# Edits to a nanobody directed at a bacterial methyltransferase protein

The target was a bacterial 6-O-methylguanine DNA methyltransferase, DNA binding domain protein.

Target sequence: MKNKKDNIFEEIYKIVKKIPCGKVATYGQIAIMIGNPRLSRVVGYAMSSCPYKDVPCHRVVNRFGELAKTFGENGSEEQKIRLENEEVYVEESGCVDLKEYIWNGK

Starting nanobody (VHH), numbered sequentially along the chain: EVQLVESGGGLVQPGRSLTLSCAASGFTLINNAMGWYRQAPGKQRELVAAILAGYTYYADSVKGRFTISRDNAKNSIYLQMNSLRPEDTALYYCAAFYDNRGVYRDYWGQGTQVTVSS

Here is the predicted structure of the unmutated complex.
Amino acid sequence: MKNKKDNIFEEIYKIVKKIPCGKVATYGQIAIMIGNPRLSRVVGYAMSSCPYKDVPCHRVVNRFGELAKTFGENGSEEQKIRLENEEVYVEESGCVDLKEYIWNGK
Amino acid sequence: EVQLVESGGGLVQPGRSLTLSCAASGFTLINNAMGWYRQAPGKQRELVAAILAGYTYYADSVKGRFTISRDNAKNSIYLQMNSLRPEDTALYYCAAFYDNRGVYRDYWGQGTQVTVSS
Repeated sequence: MKNKKDNIFEEIYKIVKKIPCGKVATYGQIAIMIGNPRLSRVVGYAMSSCPYKDVPCHRVVNRFGELAKTFGENGSEEQKIRLENEEVYVEESGCVDLKEYIWNGK
Repeated sequence: EVQLVESGGGLVQPGRSLTLSCAASGFTLINNAMGWYRQAPGKQRELVAAILAGYTYYADSVKGRFTISRDNAKNSIYLQMNSLRPEDTALYYCAAFYDNRGVYRDYWGQGTQVTVSS
């Protein structure tokens, strides 16, 4: 219940904190990095629930590179602004080119 | 229907190498997380290696010895296992973790046995 859920969110935030400025990661990639690729949905919940300002949750997108519809208070537009401030281009489709911007996990 | 079929297991001596293969049918591997798990007798199934887009992950116990790779044209992933040790003995499973905009499905192969023994 509370212990497992809280622990997994904190593990997720530790990984997200490592994503460099100018790069993105996918929910599935983060799930793999915490050692459980089955937890992509849980990663999404952790991003939307994040209480920390120093965790760059805006750098996490889905496997198509699509921004989150409900990011922050202003949705995908807020995420777009933060990414573009880090020189990550968001296409008219609302997607980031993963070939260009995907983090290699180092 | 989605199928994952492993092959390449067997009995080998310590220090030798094996290559495991996993062929997928019924869906395309591109941009889906794929991985190799193993389960030794009396132990829980553990993630060995995973691949998604440009990222690969390895368990600490296999890092530097095992390499996961993907061949999109053959819709397959591979596990190159070098410097095999007796503790690598396990049933090895291929897995795919499908995510299509909130629809999640896990697919598992039947497993291929790897035995490392003198």

All structures and changes in binding described here were predicted by computation, and none was measured.

1. The edit Y104N replaced a tyrosine in the binder's CDR3 that rested against target R41. With asparagine in place, the target was predicted to be engaged less well than by the starting sequence, which remained the working design. The mutant could not be placed on the target with confidence, so no new contacts could be assigned and the structural cause of the decline was unclear.

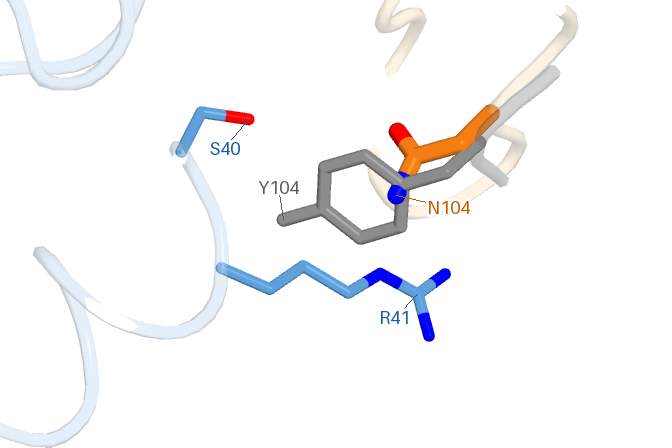
Y104N beside target S40 and R41, with the old side chain in gray, the new one in orange and the target's residues in blue. Here and below, any dashes link polar atoms that lie close in one sampled model; the text counts only contacts that most of the models share.

2. In CDR2, Y55V shortened a binder side chain that lay against target Q29, I32 and M33 and reached the target loop residues N104 and G105. The mutant behaved in the prediction as a greatly improved binder and became the working design. Valine kept the helical residues Q29, I32 and M33 and gave up the loop, while binder A53 gained packing and a backbone hydrogen bond with Q29. The compact hydrophobic side chain probably let CDR2 settle more closely against the helix.

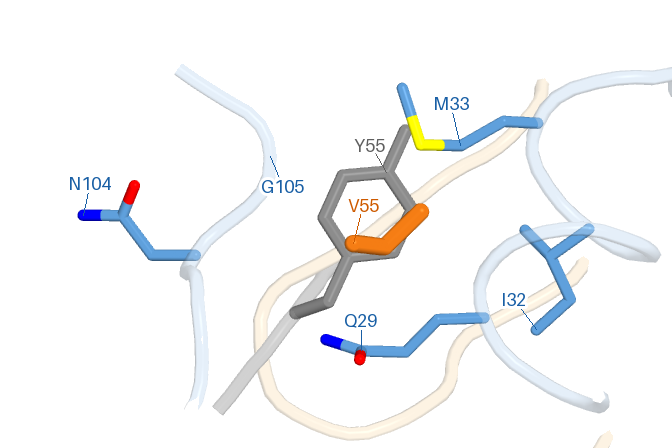
Y55V with target Q29, I32, M33, N104 and G105.

3. The binder was next changed by L52K, at a CDR2 leucine in contact with target G28, Q29 and I32. The predicted outcome for binding was a steep decline, and leucine was retained. No reliable arrangement of the complex emerged. Since glycine has no side chain, the helix around G28 can be approached closely, and a lysine there would probably have buried its charge without a partner.

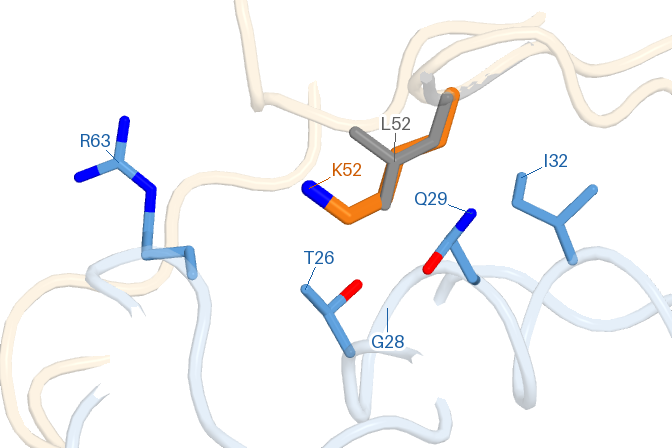
L52K with target T26, G28, Q29, I32 and R63.

4. Y104S removed the binder's aromatic ring from beside target S40 and R41, both of which it touched in the working design. With serine in place, the modelled engagement was about as good as before, and the edit was not carried forward. Serine only grazed R41. Binder D99 exchanged its backbone hydrogen bond to target R63 for a hydrogen bond to S40, and binder N31 and G102 gained backbone hydrogen bonds to R63 and R41, respectively. These may have offset the lost packing, and the result suggested that loss of the ring alone did not explain the asparagine mutant.

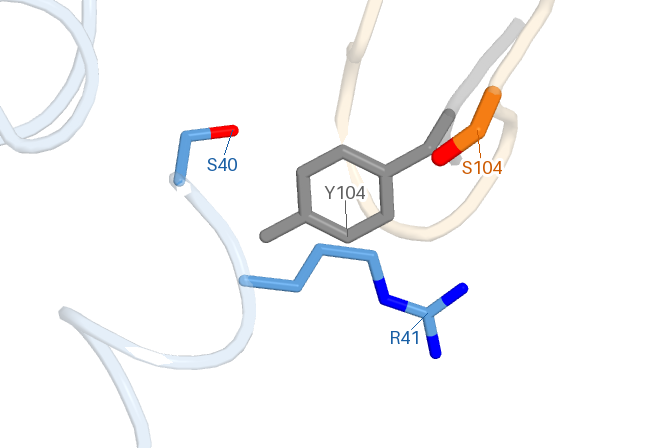
Y104S beside target S40 and R41.

5. T56Y enlarged a CDR2 threonine that made only marginal contact with target I32. The mutant was computed to be a binder equivalent to the working design, which kept its threonine. Tyrosine likewise did little more than brush I32, so the added ring apparently found no useful surface on the target.

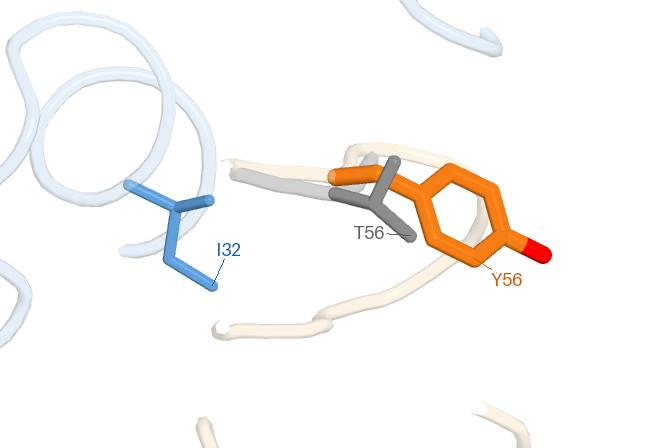
T56Y near target I32.

6. The edit F97E was made in CDR3, where phenylalanine lay against P37 and R38 of a target loop. The result was a large fall in predicted binding, and the edit was dropped. The mutant had no dependable bound structure. Although glutamate can pair with arginine, it cannot supply the broad nonpolar face that suits a proline ring and the aliphatic part of an arginine, and this was the likely cost.

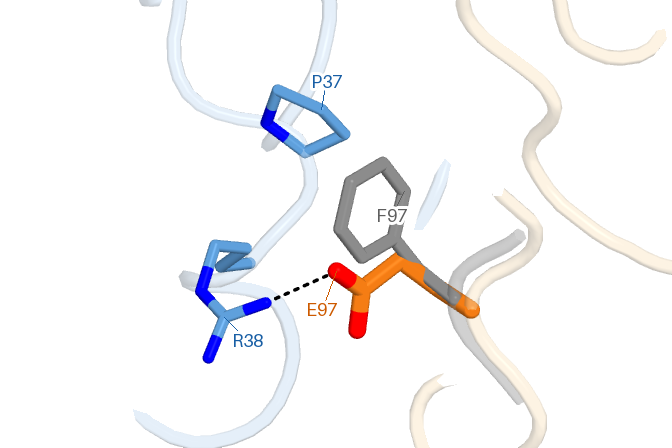
F97E with target P37 and R38.

7. T56F returned to the binder threonine at the edge of target I32. With phenylalanine there, the target was expected to be held about as well as by the working design, and threonine stayed. The new ring scarcely reached I32. Its agreement with tyrosine suggested that an aromatic group added little at this position, with or without a hydroxyl.

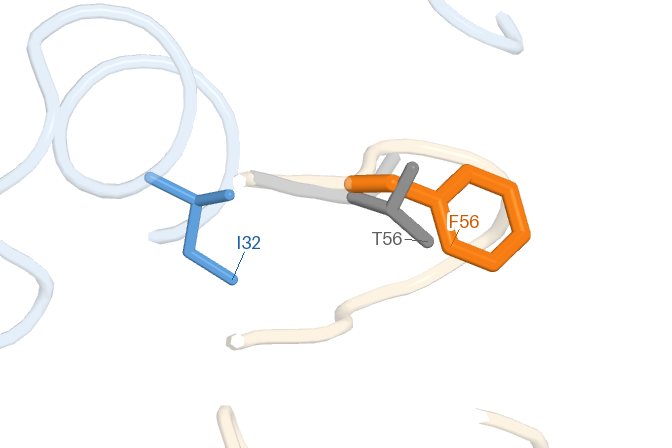
T56F near target I32.

8. V55I lengthened the CDR2 valine that sat against target Q29, I32 and M33. This mutant was modelled as a compromised binder, so valine was kept. Isoleucine still met Q29 and M33 but lost I32, and binder A53 lost both its packing and its backbone hydrogen bond with Q29. Those A53 contacts had also been absent with tyrosine at position 55, which suggested that side chains larger than valine held the neighbouring backbone away from the helix.

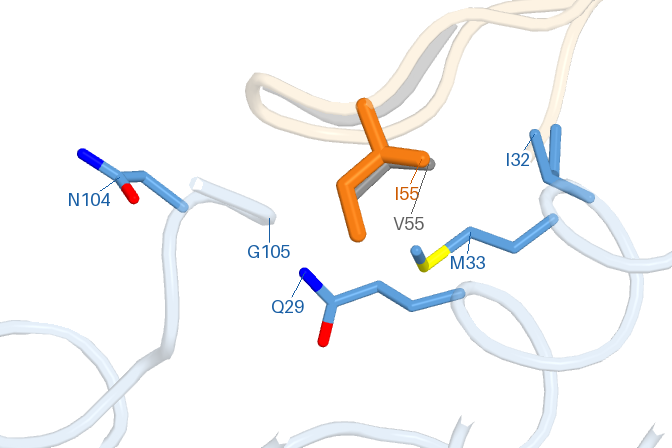
V55I with target Q29, I32, M33, N104 and G105.

9. A larger aromatic ring was introduced by F97W, at the binder position covering target P37 and R38. Predicted binding was essentially unchanged, and the working design kept phenylalanine. Tryptophan stayed on P37 but no longer packed against R38. Taken with the glutamate mutant, this pointed to nonpolar cover of the proline as the main requirement, which either ring could meet.

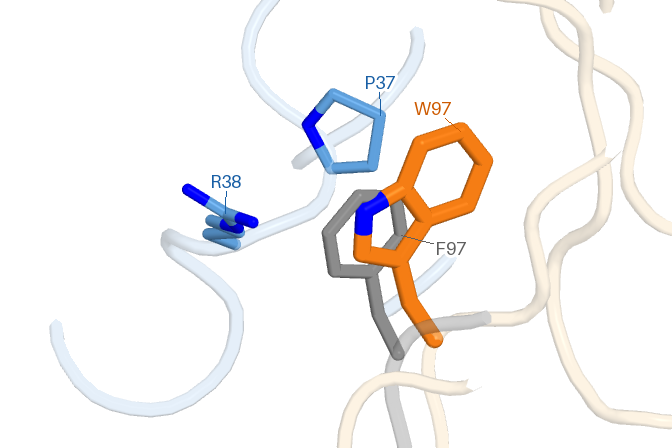
F97W with target P37 and R38.

10. Y104E put an acidic residue in place of the CDR3 tyrosine that leaned on target S40 and R41. With glutamate present, computed engagement roughly matched that of the working design, and the edit was not adopted. Glutamate formed a salt bridge with R41, binder N31 gained a backbone hydrogen bond to target R63, and framework L47 met target G35. The ion pair may simply have replaced the value of the ring's packing. The contacts did not explain why this position accepted serine and glutamate but fared worse with asparagine.

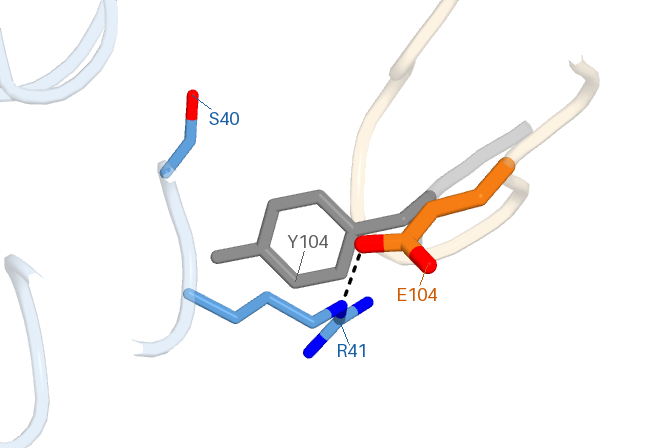
Y104E beside target S40 and R41.

11. Y98I replaced a CDR3 tyrosine that only skimmed target R63. The mutant was predicted to be an improved binder and became the working design, now Y55V/Y98I. Isoleucine itself hardly touched R63, but binder N100 gained a hydrogen bond to that arginine, while binder A53 lost its packing against target Q29. The benefit was probably indirect, with the β-branched residue favoring a CDR3 conformation that presented N100 to R63.

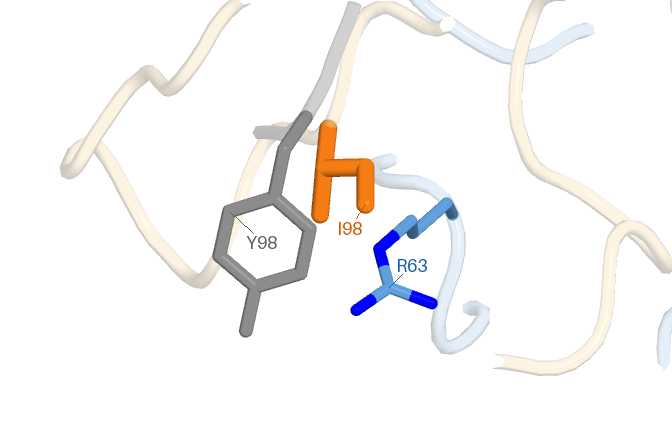
Y98I near target R63.

12. A charge was reversed by D106K, at the CDR3 aspartate that formed a salt bridge with target R38. The computed consequence for binding was a severe decline, and aspartate was retained. No trustworthy placement of the mutant was obtained. The likely reason was that lysine both removed the ion pair and brought a positive charge toward a surface already bearing R38 and R41.

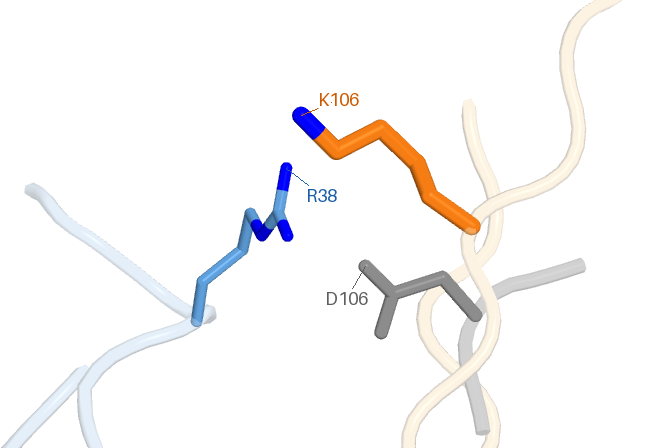
D106K with target R38.

13. In CDR1, A33I enlarged an alanine that touched target I32. With this edit in place, the target was engaged less well in the prediction than by the working design, which kept alanine. The new side chain reached target G28 and P37 as well as I32, so the wider contact did not itself account for the result. A branched residue may have crowded a space suited to a methyl group.

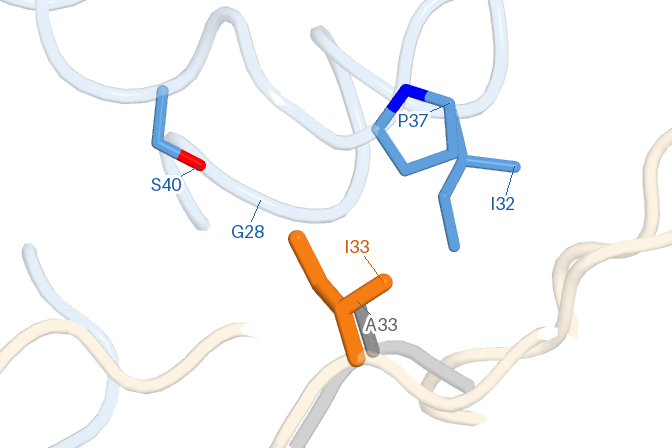
A33I with target G28, I32, P37 and S40.

14. T56I made the CDR2 threonine bordering target I32 hydrophobic while preserving its β-branching. The mutant behaved as the working design's equal in predicted binding and was set aside. Isoleucine also made only glancing contact with I32. As aromatic and aliphatic replacements had all been neutral, position 56 appeared to lie at the periphery of the interface.

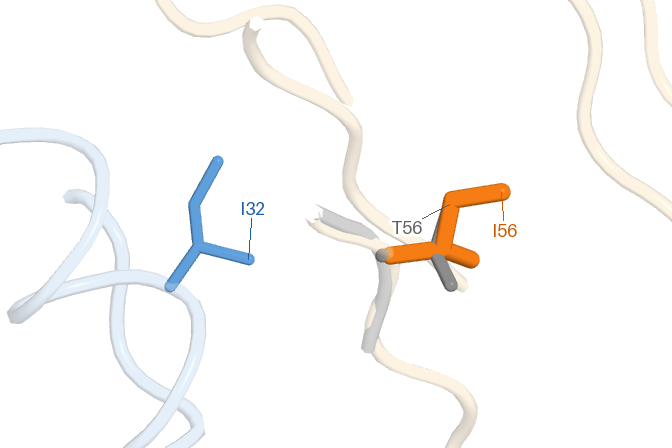
T56I near target I32.

15. The edit A53F was made at a CDR2 alanine whose contact with the target was a backbone hydrogen bond to Q29. The predicted outcome was an improvement in binding, and A53F/Y55V/Y98I became the working design. Phenylalanine preserved the bond and packed against target T26, Q29, L98 and I102. Binder N31 gained packing against target R63 and hydrogen bonds to it, including to its backbone, while binder L52 lost contact with target I32. The ring probably helped by covering a largely nonpolar patch beyond alanine's reach, although the N31 contacts may also have contributed.

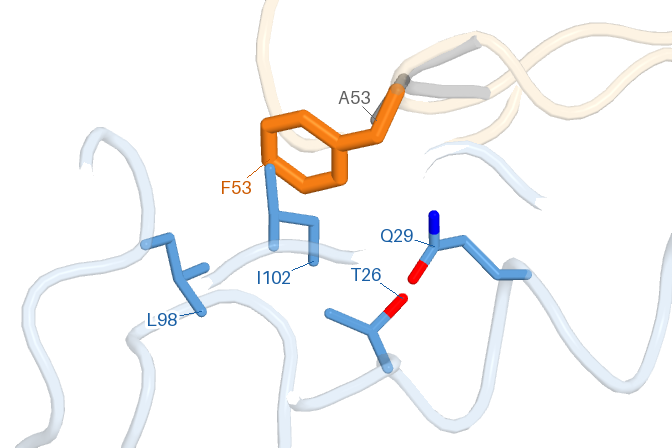
A53F with target T26, Q29, L98 and I102.

16. I98Y restored tyrosine at the CDR3 position where isoleucine lay just within reach of target R63. With tyrosine back, modelled engagement was poorer than that of the working design, and isoleucine was kept. The ring packed against R63, but binder N31 and N100 each lost hydrogen bonding to that residue. Tyrosine may therefore have displaced polar partners better suited to the arginine, consistent with the earlier gain from Y98I.

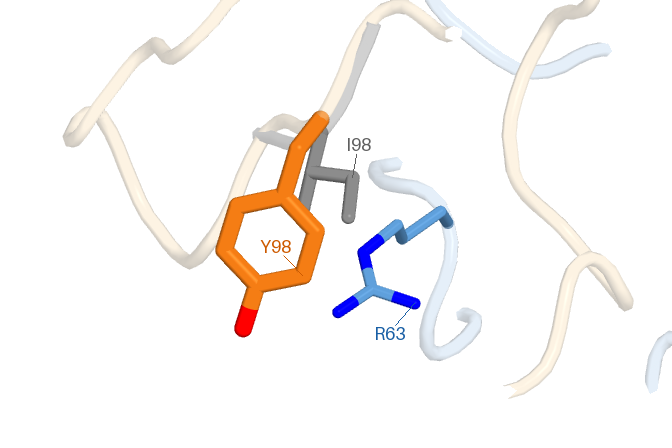
I98Y near target R63.

The best design of the series was mutant 15, A53F/Y55V/Y98I. It was predicted to bind far better than the starting nanobody, and its interface was modelled with confidence.

Final sequence: EVQLVESGGGLVQPGRSLTLSCAASGFTLINNAMGWYRQAPGKQRELVAAILFGVTYYADSVKGRFTISRDNAKNSIYLQMNSLRPEDTALYYCAAFIDNRGVYRDYWGQGTQVTVSS

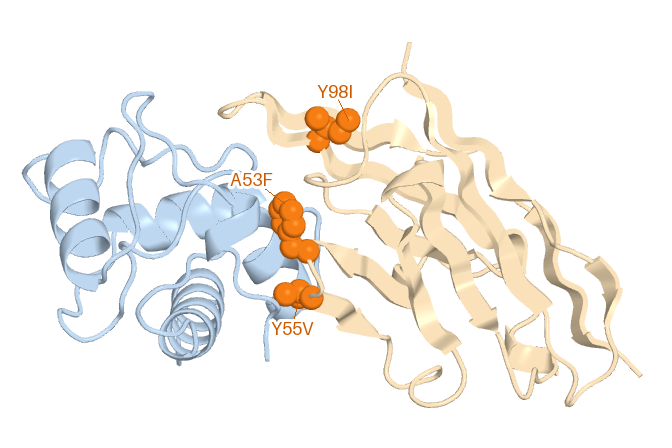
The whole final complex, with the target in pale blue, the binder in pale orange and the side chains that differ from the start as orange spheres.

The predictions favored a binder that fitted nonpolar side chains closely around the target helix bearing G28, Q29, I32 and M33. Binder A33, A50, L52, V55 and Y57 covered this surface, and size mattered: alanine was preferred to isoleucine at 33, and valine to isoleucine or tyrosine at 55. Added bulk was favored at binder position 53, where phenylalanine reached target T26, L98 and I102 while its backbone stayed bonded to Q29.

Along the target's loops, the predictions favored an aromatic residue at binder position 97 over P37, and aspartate at 106 opposite R38. Target R63 was best served by hydrogen bonds from binder N31, N32, N100 and the D99 backbone, with isoleucine rather than tyrosine at 98. Binder R101 also lay against target F64 and paired with E66, although no edit tested its importance. Binder positions 56 and 104 offered no predicted gain among the residues tried. The substitutions to avoid were asparagine at 104, extra bulk at 33 or 55 and, above all, charged residues at the nonpolar positions 52 and 97 or a positive charge at 106.